# Editing a minibinder against a GYD domain-containing protein

The target is a GYD domain-containing protein from Nonomuraea.

Target sequence: MNTYRVIIRGQFDGLSDEQRERLLAGVDNCRIAFSEEGSLAYDRALTWFTFRFQTVAEDDTAAQIAALDALGYPFTKQTIGVTDLTEVSSRALRRRG

Starting binder: QNYTKEQLEAAFLLAKFIAHDFFKTDDEDKRRSYRERTLGILKKVIEQSPELRAPAQRLANLVRSQ

The predicted pose of the binder on its target:
């Protein structure tokens, strides 16, 4: 089990009216609230997005699956990046408890 | 590892993305890696999801045919 950061970039595709309304309700911030699990950045045109997600997973494939499950909006993929943060955290000397 | 229904849907989506990369790529090392990854994910979907078994098997067959 390692900690992974997954970054999904793409274009929304096939959003329902309800999904559009939900995303537009958050547009004044240009992001969904940050959490330990992720953030979604997009503009008012609801075209391009960047989804950042952090999770503990068995491997990078499991981390990508978890990120796709958490995103929850239909889209066309541009990129999916995954980084194992376990060694980065160790090297950076964590200041948080 | 047993996935939930929602996780299996996400897994199938990931397999479709990797298969697309496999179909597009001319680099032999990348093609081999993409093929292995997508077929590995699809195997789990076929084993665990009655609902996705047929489309997952169809995609796996298409990947194998290339």
């Amino acid at each position: 089990m390692n900690t992974y950061r997954v970054i999904i970039r793409g274009q929304f595709d096939g959003l329902s009216d309800e999904q559009r309304e939900r995303l537009l309700a958050g547009v004044d911030n240009c992001r969904i609230a940050f959490s330990e699990e992720g953030s979604l950045a997009y503009d008012r045109a609801l075209t391009w997005f960047t989804f950042r997600f952090q999770t503990v997973a068995e491997d990078d494939t499991a981390a990508q699956i978890a990120a796709l499950d958490a995103l929850g909006y239909p889209f066309t993929k541009q990129t999916i990046g995954v980084t194992d943060l376990t060694e980065v955290s160790s090297r950076a000397l964590r200041r948080r408890g | 590892q047993n996935y939930t229904k929602e996780q299996l849907e996400a897994a199938f989506l990931l397999a479709k993305f990797i298969a697309h990369d496999f179909f597009k790529t001319d680099d032999e090392d990348k093609r081999r890696s993409y093929r292995e990854r997508t077929l590995g994910i699809l195997k789990k979907v076929i084993e665990q999801s009655p609902e996705l078994r047929a489309p997952a098997q169809r995609l796996a067959n298409l990947v194998r045919s290339q």

Every structure and outcome here is a computational prediction, and none comes from an assay.

## 1. What do aromatic rings do along the first helix?

The variant E6N/Q7Y/A10F/L13W changes four residues in the binder's first helix. A10 sits against target I65, L68 and D69. The others only graze the target: E6 at D69, Q7 at I65 and D69, and L13 at L68 and F75.

The modelled interface deteriorates sharply, and the binder has no reliable placement. A ring probably cannot fit where alanine's methyl group sat, though any of the edits could contribute. The starting binder remains the working design.

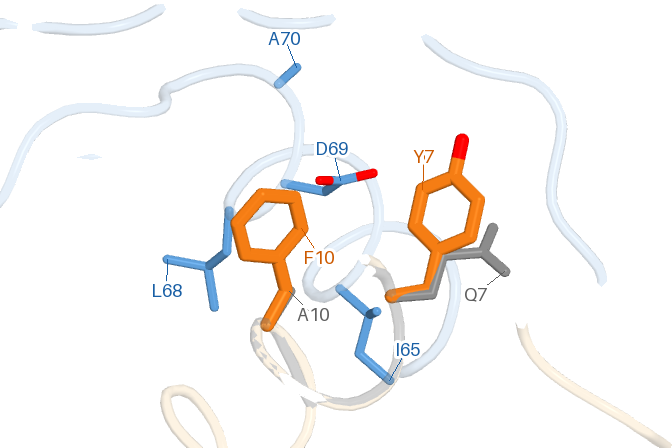
A10F and Q7Y are overlaid on the earlier pose, with old side chains in gray, new ones in orange, and target I65, L68, D69 and A70 in blue. These views use one predicted model apiece and draw its polar contacts as dashes; the text counts only contacts that most of the models share.

## 2. How does a more polar end of the helix fare?

F17Q/D21E acts farther along the same helix. Binder F17 rests on target F75, K77 and I80, while binder D21 forms a salt bridge with that same lysine.

The pair is expected to hurt badly, and no convincing complex emerges. Glutamate keeps the negative charge, so losing the hydrophobic ring is a plausible cause, but the two effects cannot be separated.

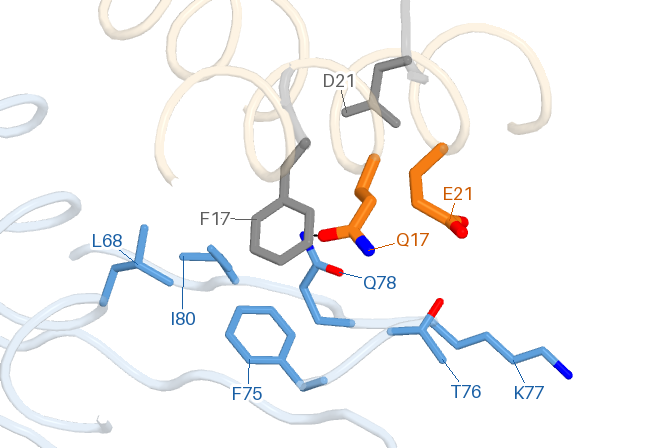
F17Q and D21E appear beside target F75, K77 and I80.

## 3. What happens with valine in the opening loop?

Y3V replaces a tyrosine near the binder's N terminus that leans on target I65.

This single edit makes the modelled interface deteriorate severely, leaving the binder's position uncertain. Valine is hydrophobic but short, and it probably cannot reach from the loop to cover I65 as the ring does.

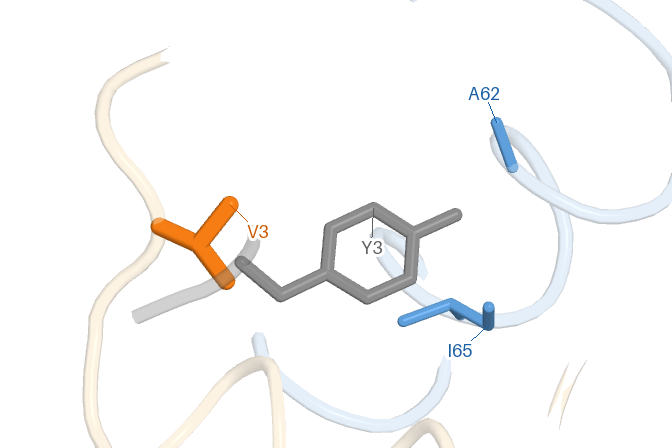
Y3V is shown with target A62 and I65.

## 4. What if the loop and both helices change together?

Y3I/F17M/D21W/R37N edits binder Y3, which touches target I65, and binder F17, which touches target F75, K77 and I80. It also replaces binder D21, paired with target K77, and R37 in the binder's second helix, which hydrogen bonds to target T61 and Q64.

Together they are expected to hurt a great deal. No dependable binding mode remains, perhaps because packing and polar contacts are disturbed at once, and no single edit can be blamed.

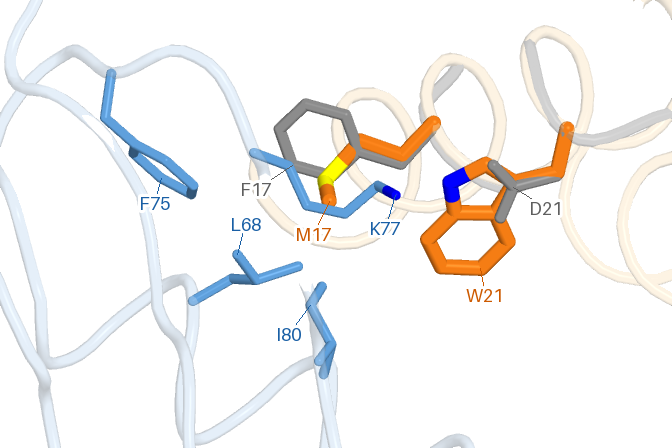
F17M and D21W are laid onto the earlier pose near target L68, F75, K77 and I80.

## 5. How do asparagine and methionine fit mid-helix?

A10N/L14M alters binder residues one turn apart. A10 lies against target I65, L68 and D69, and L14 against target Q64 and L68.

The modelled interface deteriorates steeply, with no trustworthy arrangement of the two chains. Asparagine may bury a polar amide against hydrophobic side chains, while flexible methionine may fill leucine's space less well. The working design is still the starting sequence.

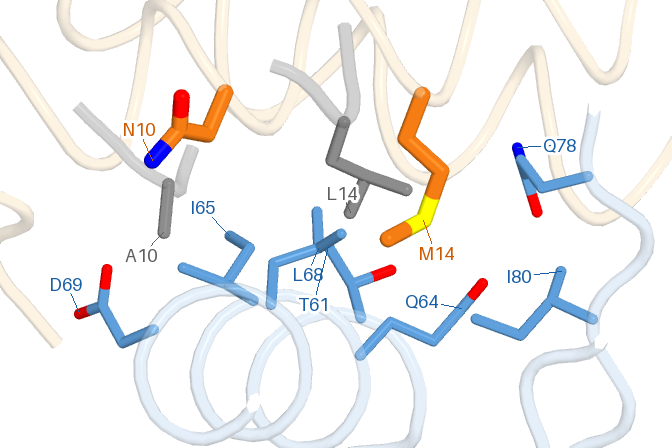
A10N and L14M are drawn with target Q64, I65, L68 and D69.

## 6. Does it matter which basic residue sits at position 37?

R37K keeps a positive charge on the binder's second helix, where arginine hydrogen bonds to target T61 and Q64.

The modelled interface improves. K37 trades those hydrogen bonds for a salt bridge with target D60, and its compact charged tip probably suits that nearby carboxylate. R37K joins the working design.

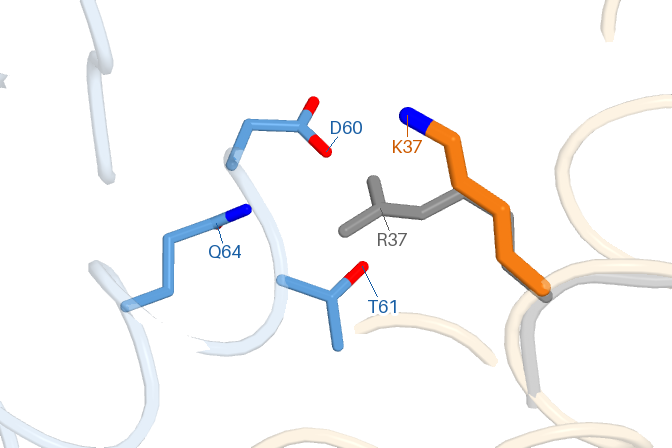
R37K is shown among target D60, T61 and Q64.

## 7. What does valine do at position 10?

A10V adds two methyl groups to the binder alanine that nestles against target I65, L68 and D69.

The edit is expected to hurt greatly, and the binder no longer settles into a clear position. Since valine is still hydrophobic, size and shape are the likely problems. Its branch close to the backbone could crowd the target, and it also favors helices less than alanine does.

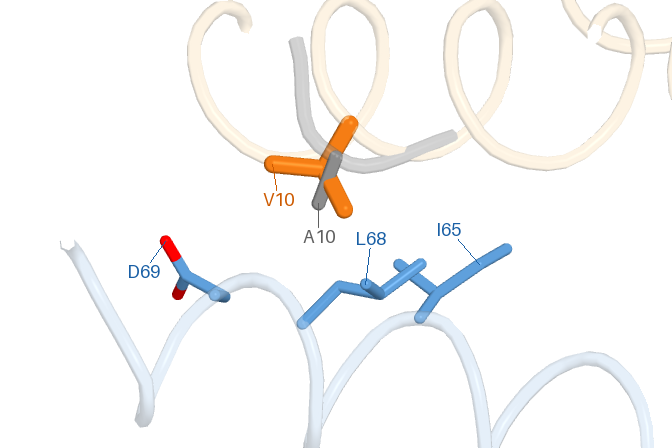
A10V faces target I65, L68 and D69.

## 8. What comes of histidine and aspartate on the binding face?

L14H/F17D puts polar groups in place of binder L14, which contacts target Q64 and L68, and binder F17, which contacts target F75, K77 and I80.

The modelled interface deteriorates markedly, and the docking becomes uncertain. Aspartate could in principle pair with target K77, but the cost of burying polar groups on a largely hydrophobic patch probably dominates.

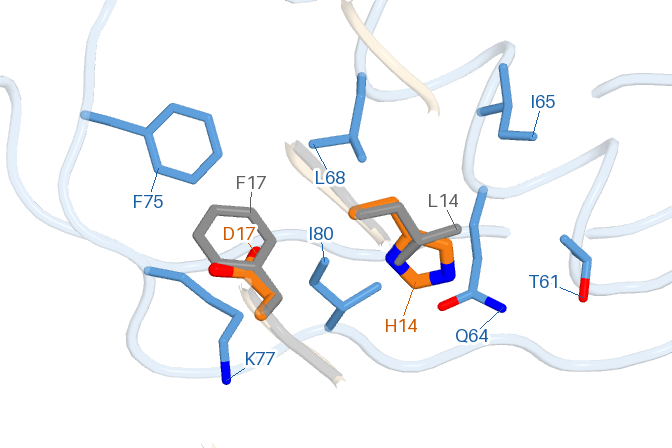
L14H and F17D are superimposed on the earlier pose with target Q64, L68, F75, K77 and I80.

## 9. How does isoleucine compare with leucine at position 14?

L14I keeps the size of the binder side chain that meets target Q64 and L68, but moves its branch one carbon closer to the backbone.

The swap is expected to hurt severely, with no credible bound structure to inspect. Hydrophobicity alone seems insufficient here, and the fit probably depends on leucine's particular shape.

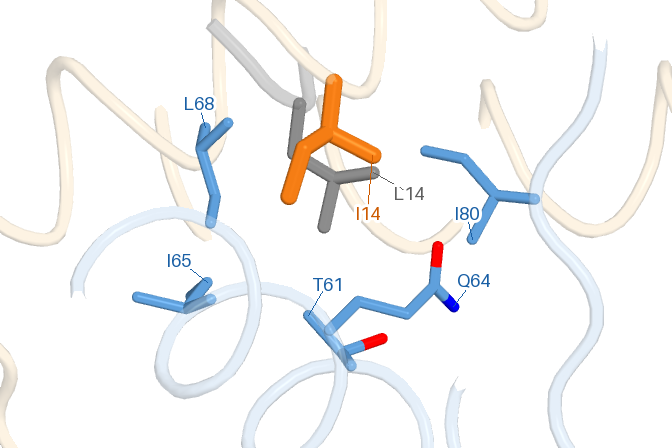
L14I appears with target T61, Q64, I65, L68 and I80.

## 10. What if histidine at 14 comes with leucine at 17?

L14H/F17L again replaces the binder leucine lying on target Q64 and L68. This time the binder ring on target F75, K77 and I80 gives way to another hydrophobic residue.

Again the modelled interface deteriorates sharply, without a well-defined complex. Keeping position 17 nonpolar does not rescue the histidine variant, which casts suspicion on L14H without isolating it.

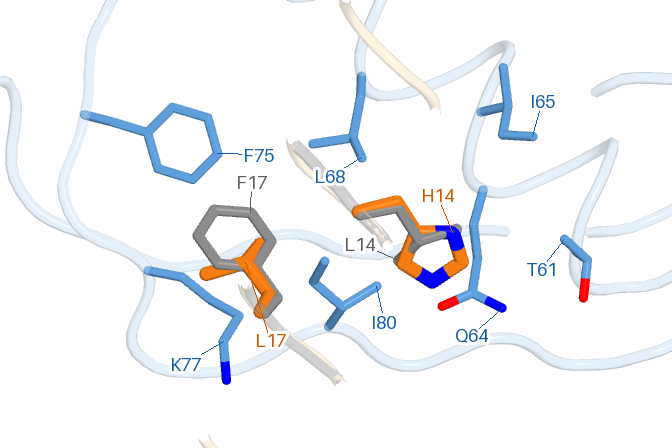
L14H and F17L are placed on the earlier pose beside target Q64, L68, F75, K77 and I80.

## 11. What do leucines at positions 11 and 17 bring?

A11L/F17L enlarges the binder alanine that touches target I65 and shrinks the binder residue spanning target F75, K77 and I80.

The combination is expected to hurt heavily, and the binder cannot be placed with confidence. A leucine at 11 may hold the helix away from I65, although F17L could share the blame.

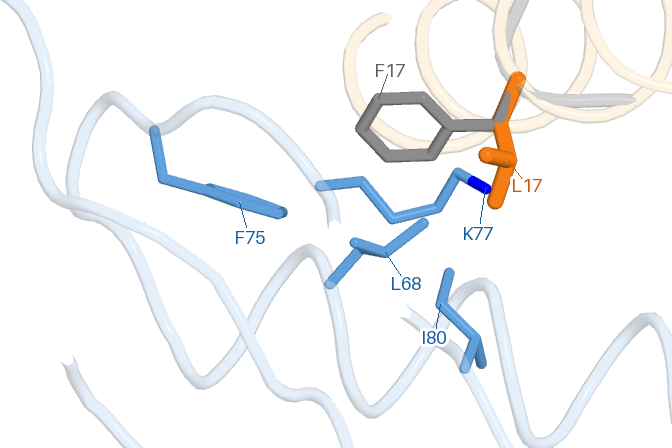
F17L is overlaid on the earlier pose with target L68, F75, K77 and I80.

## 12. Does the hydroxyl at position 3 matter?

Y3F removes only the hydroxyl from the binder's loop tyrosine, which rests on target I65.

The modelled interface deteriorates, though less drastically than with valine. F3 keeps no lasting contact with the target. The hydroxyl may help orient the ring or the loop, but the contacts show no hydrogen bond to the target that would explain this. Tyrosine stays.

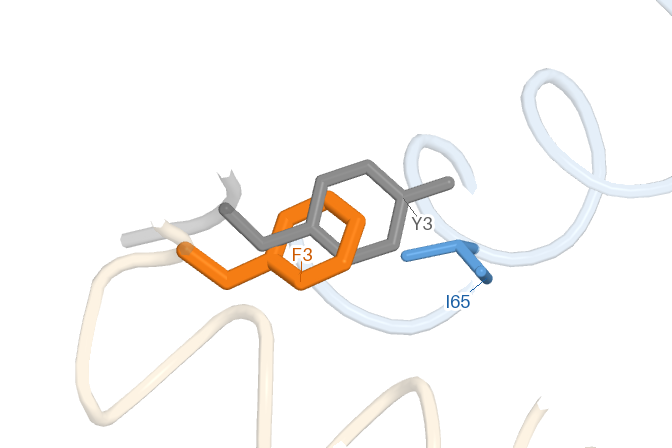
Y3F is drawn next to target I65.

## 13. How does more hydrophobic bulk fare mid-helix?

A10I/L14W enlarges binder A10, which meets target I65, L68 and D69, and binder L14, which meets target Q64 and L68.

These edits are expected to hurt badly, leaving the binding mode unresolved. Larger side chains can bury more surface when there is room, but here they probably push the binder and target helices apart.

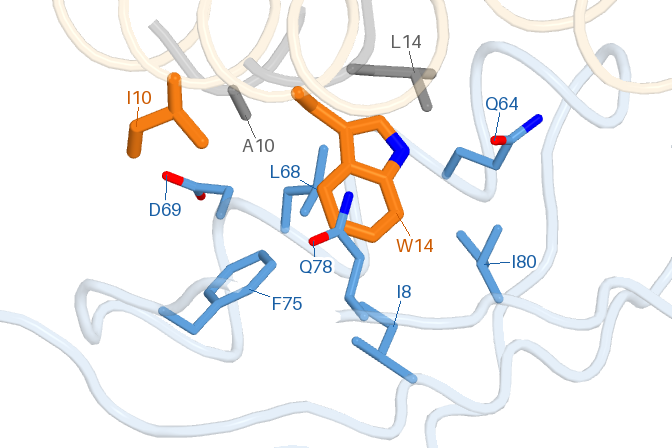
A10I and L14W appear with target Q64, L68, D69, F75, Q78 and I80.

## 14. What happens when position 14 gets smaller?

L14A trims the binder leucine on target Q64 and L68 to a methyl group.

The modelled interface deteriorates greatly, and no reliable pose is found. Alanine suits helices well, so the likely cause is lost packing at the center of the interface. The working design still carries only R37K.

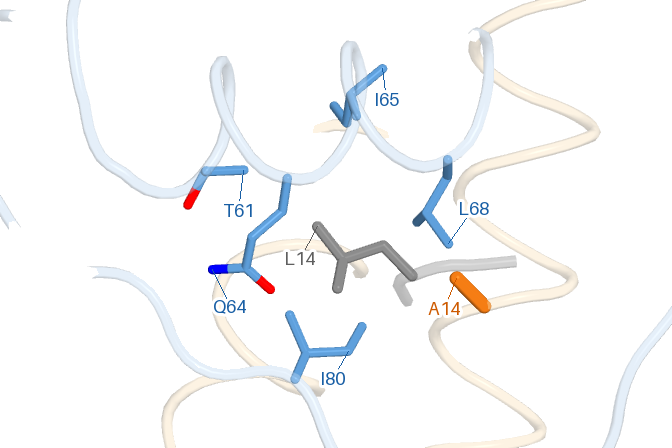
L14A is shown against target T61, Q64, I65, L68 and I80.

## 15. What do smaller residues do at either end of the first helix?

E6S/F22A shortens binder E6, which only brushes target D69, and binder F22, which has no regular contact with the target.

The pair is expected to help. S6 hydrogen bonds to target D69, A22 stays off the interface, and the salt bridge between binder D21 and target K77 disappears. Replacing a negative charge beside D69 with a hydrogen bond donor plausibly explains the gain, though an indirect effect of F22A remains possible. Both edits enter the working design.

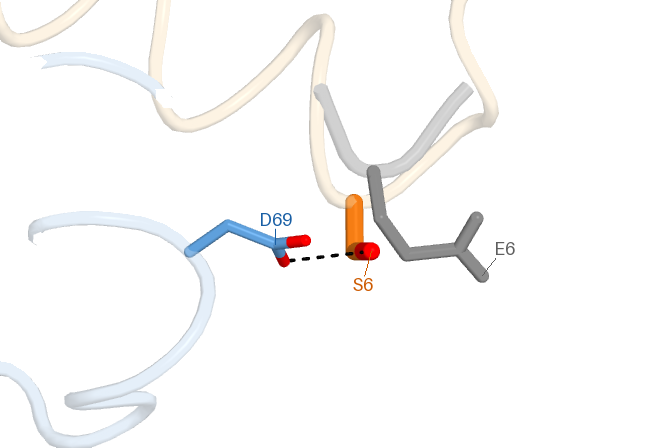
E6S is shown with target D69.

## 16. What follows from four scattered edits?

Q1S/Q7G/F17I/E28L spans the binder's opening loop and first two helices. Q1 grazes target E58, Q7 now rests on target D69, and F17 lies on target F75, K77 and I80. Binder E28 has no consistent partner on the target.

The modelled interface improves. I17 packs against target Q78, G7 lightly touches target I65 and D69, and neither S1 nor L28 holds a target contact. Smaller side chains at 7 and 17 may let the helix seat more snugly, but no edit can be credited alone. All four are carried forward.

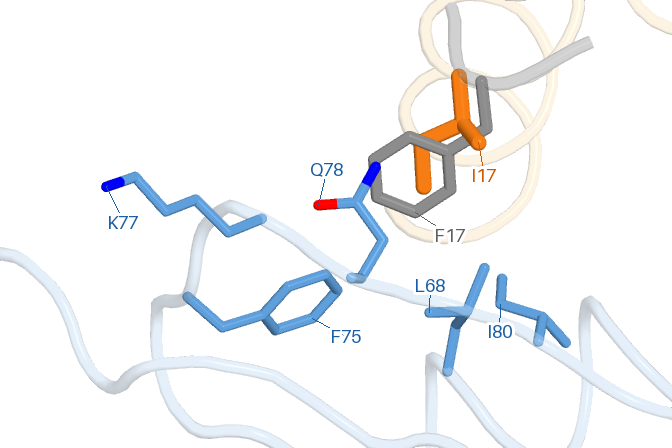
F17I appears among target L68, F75, K77, Q78 and I80.

## 17. How does valine fare at position 11?

A11V modestly enlarges the binder alanine that sits on target I65.

The edit is expected to hurt severely, and the two chains lose any clear arrangement. As at position 10, there seems to be too little room for a branched side chain.

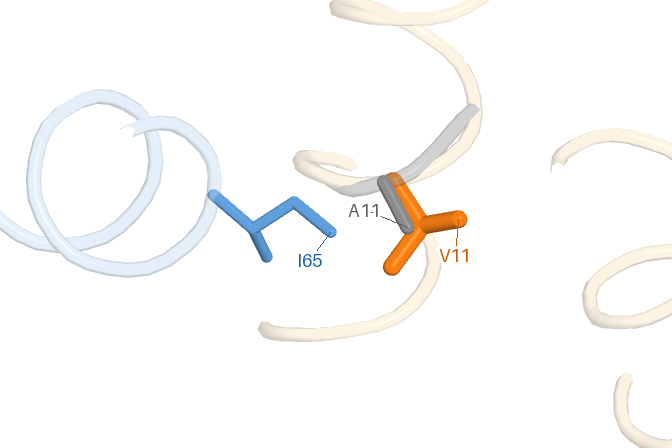
A11V is drawn beside target I65.

## 18. What does an aromatic ring do at position 11?

A11Y replaces the same binder alanine, offering target I65 a flat ring in place of a methyl group.

The modelled interface deteriorates sharply, with no dependable placement of the binder. Alongside the valine and leucine variants, this suggests that position 11 needs to stay small.

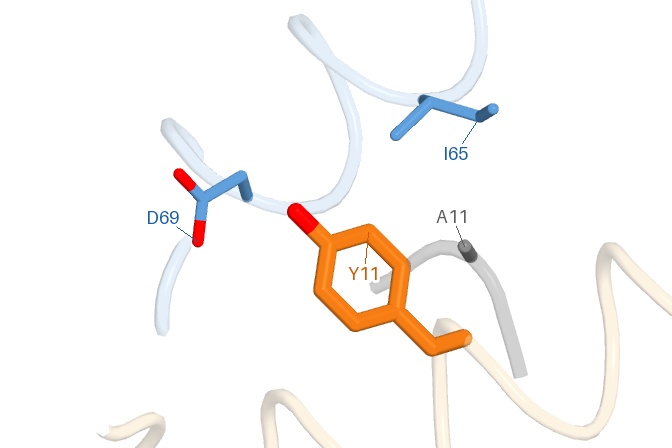
A11Y is shown with target I65 and D69.

## What this target wants from a binder

The best design is variant 16, which carries Q1S/E6S/Q7G/F17I/F22A/E28L/K37 side chains from three accepted steps, the lysine coming from R37K. Its modelled interface is confidently predicted and improves greatly on the start.

Final binder: SNYTKSGLEAAFLLAKIIAHDAFKTDDLDKRRSYREKTLGILKKVIEQSPELRAPAQRLANLVRSQ

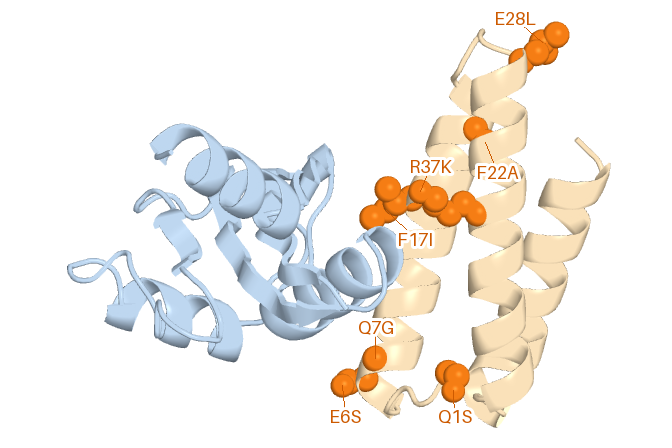
The final complex shows the target in pale blue and the binder in pale orange, with side chains that differ from the start as orange spheres.

The predictions favor a close hydrophobic fit around target I65 and L68. Binder A10 and A11 supply the small side chains that this approach seems to need, L14 covers target Q64, I65 and L68, and Y3 reaches target I65 from the loop. Around that core, binder L13 meets target F75, binder I17 meets target Q78, and binder I41 meets target T61.

At the edges, the predictions favor partners for the target's acidic residues: lysine at binder position 37 for D60 and, less certainly, serine at 6 for D69. Neither an aromatic ring at 17 nor a salt bridge to target K77 appears essential.

The edits to avoid are those that disturb the core. Enlarging A10 or A11, reshaping or shrinking L14, and replacing Y3 are all expected to hurt, even when the substitution looks conservative.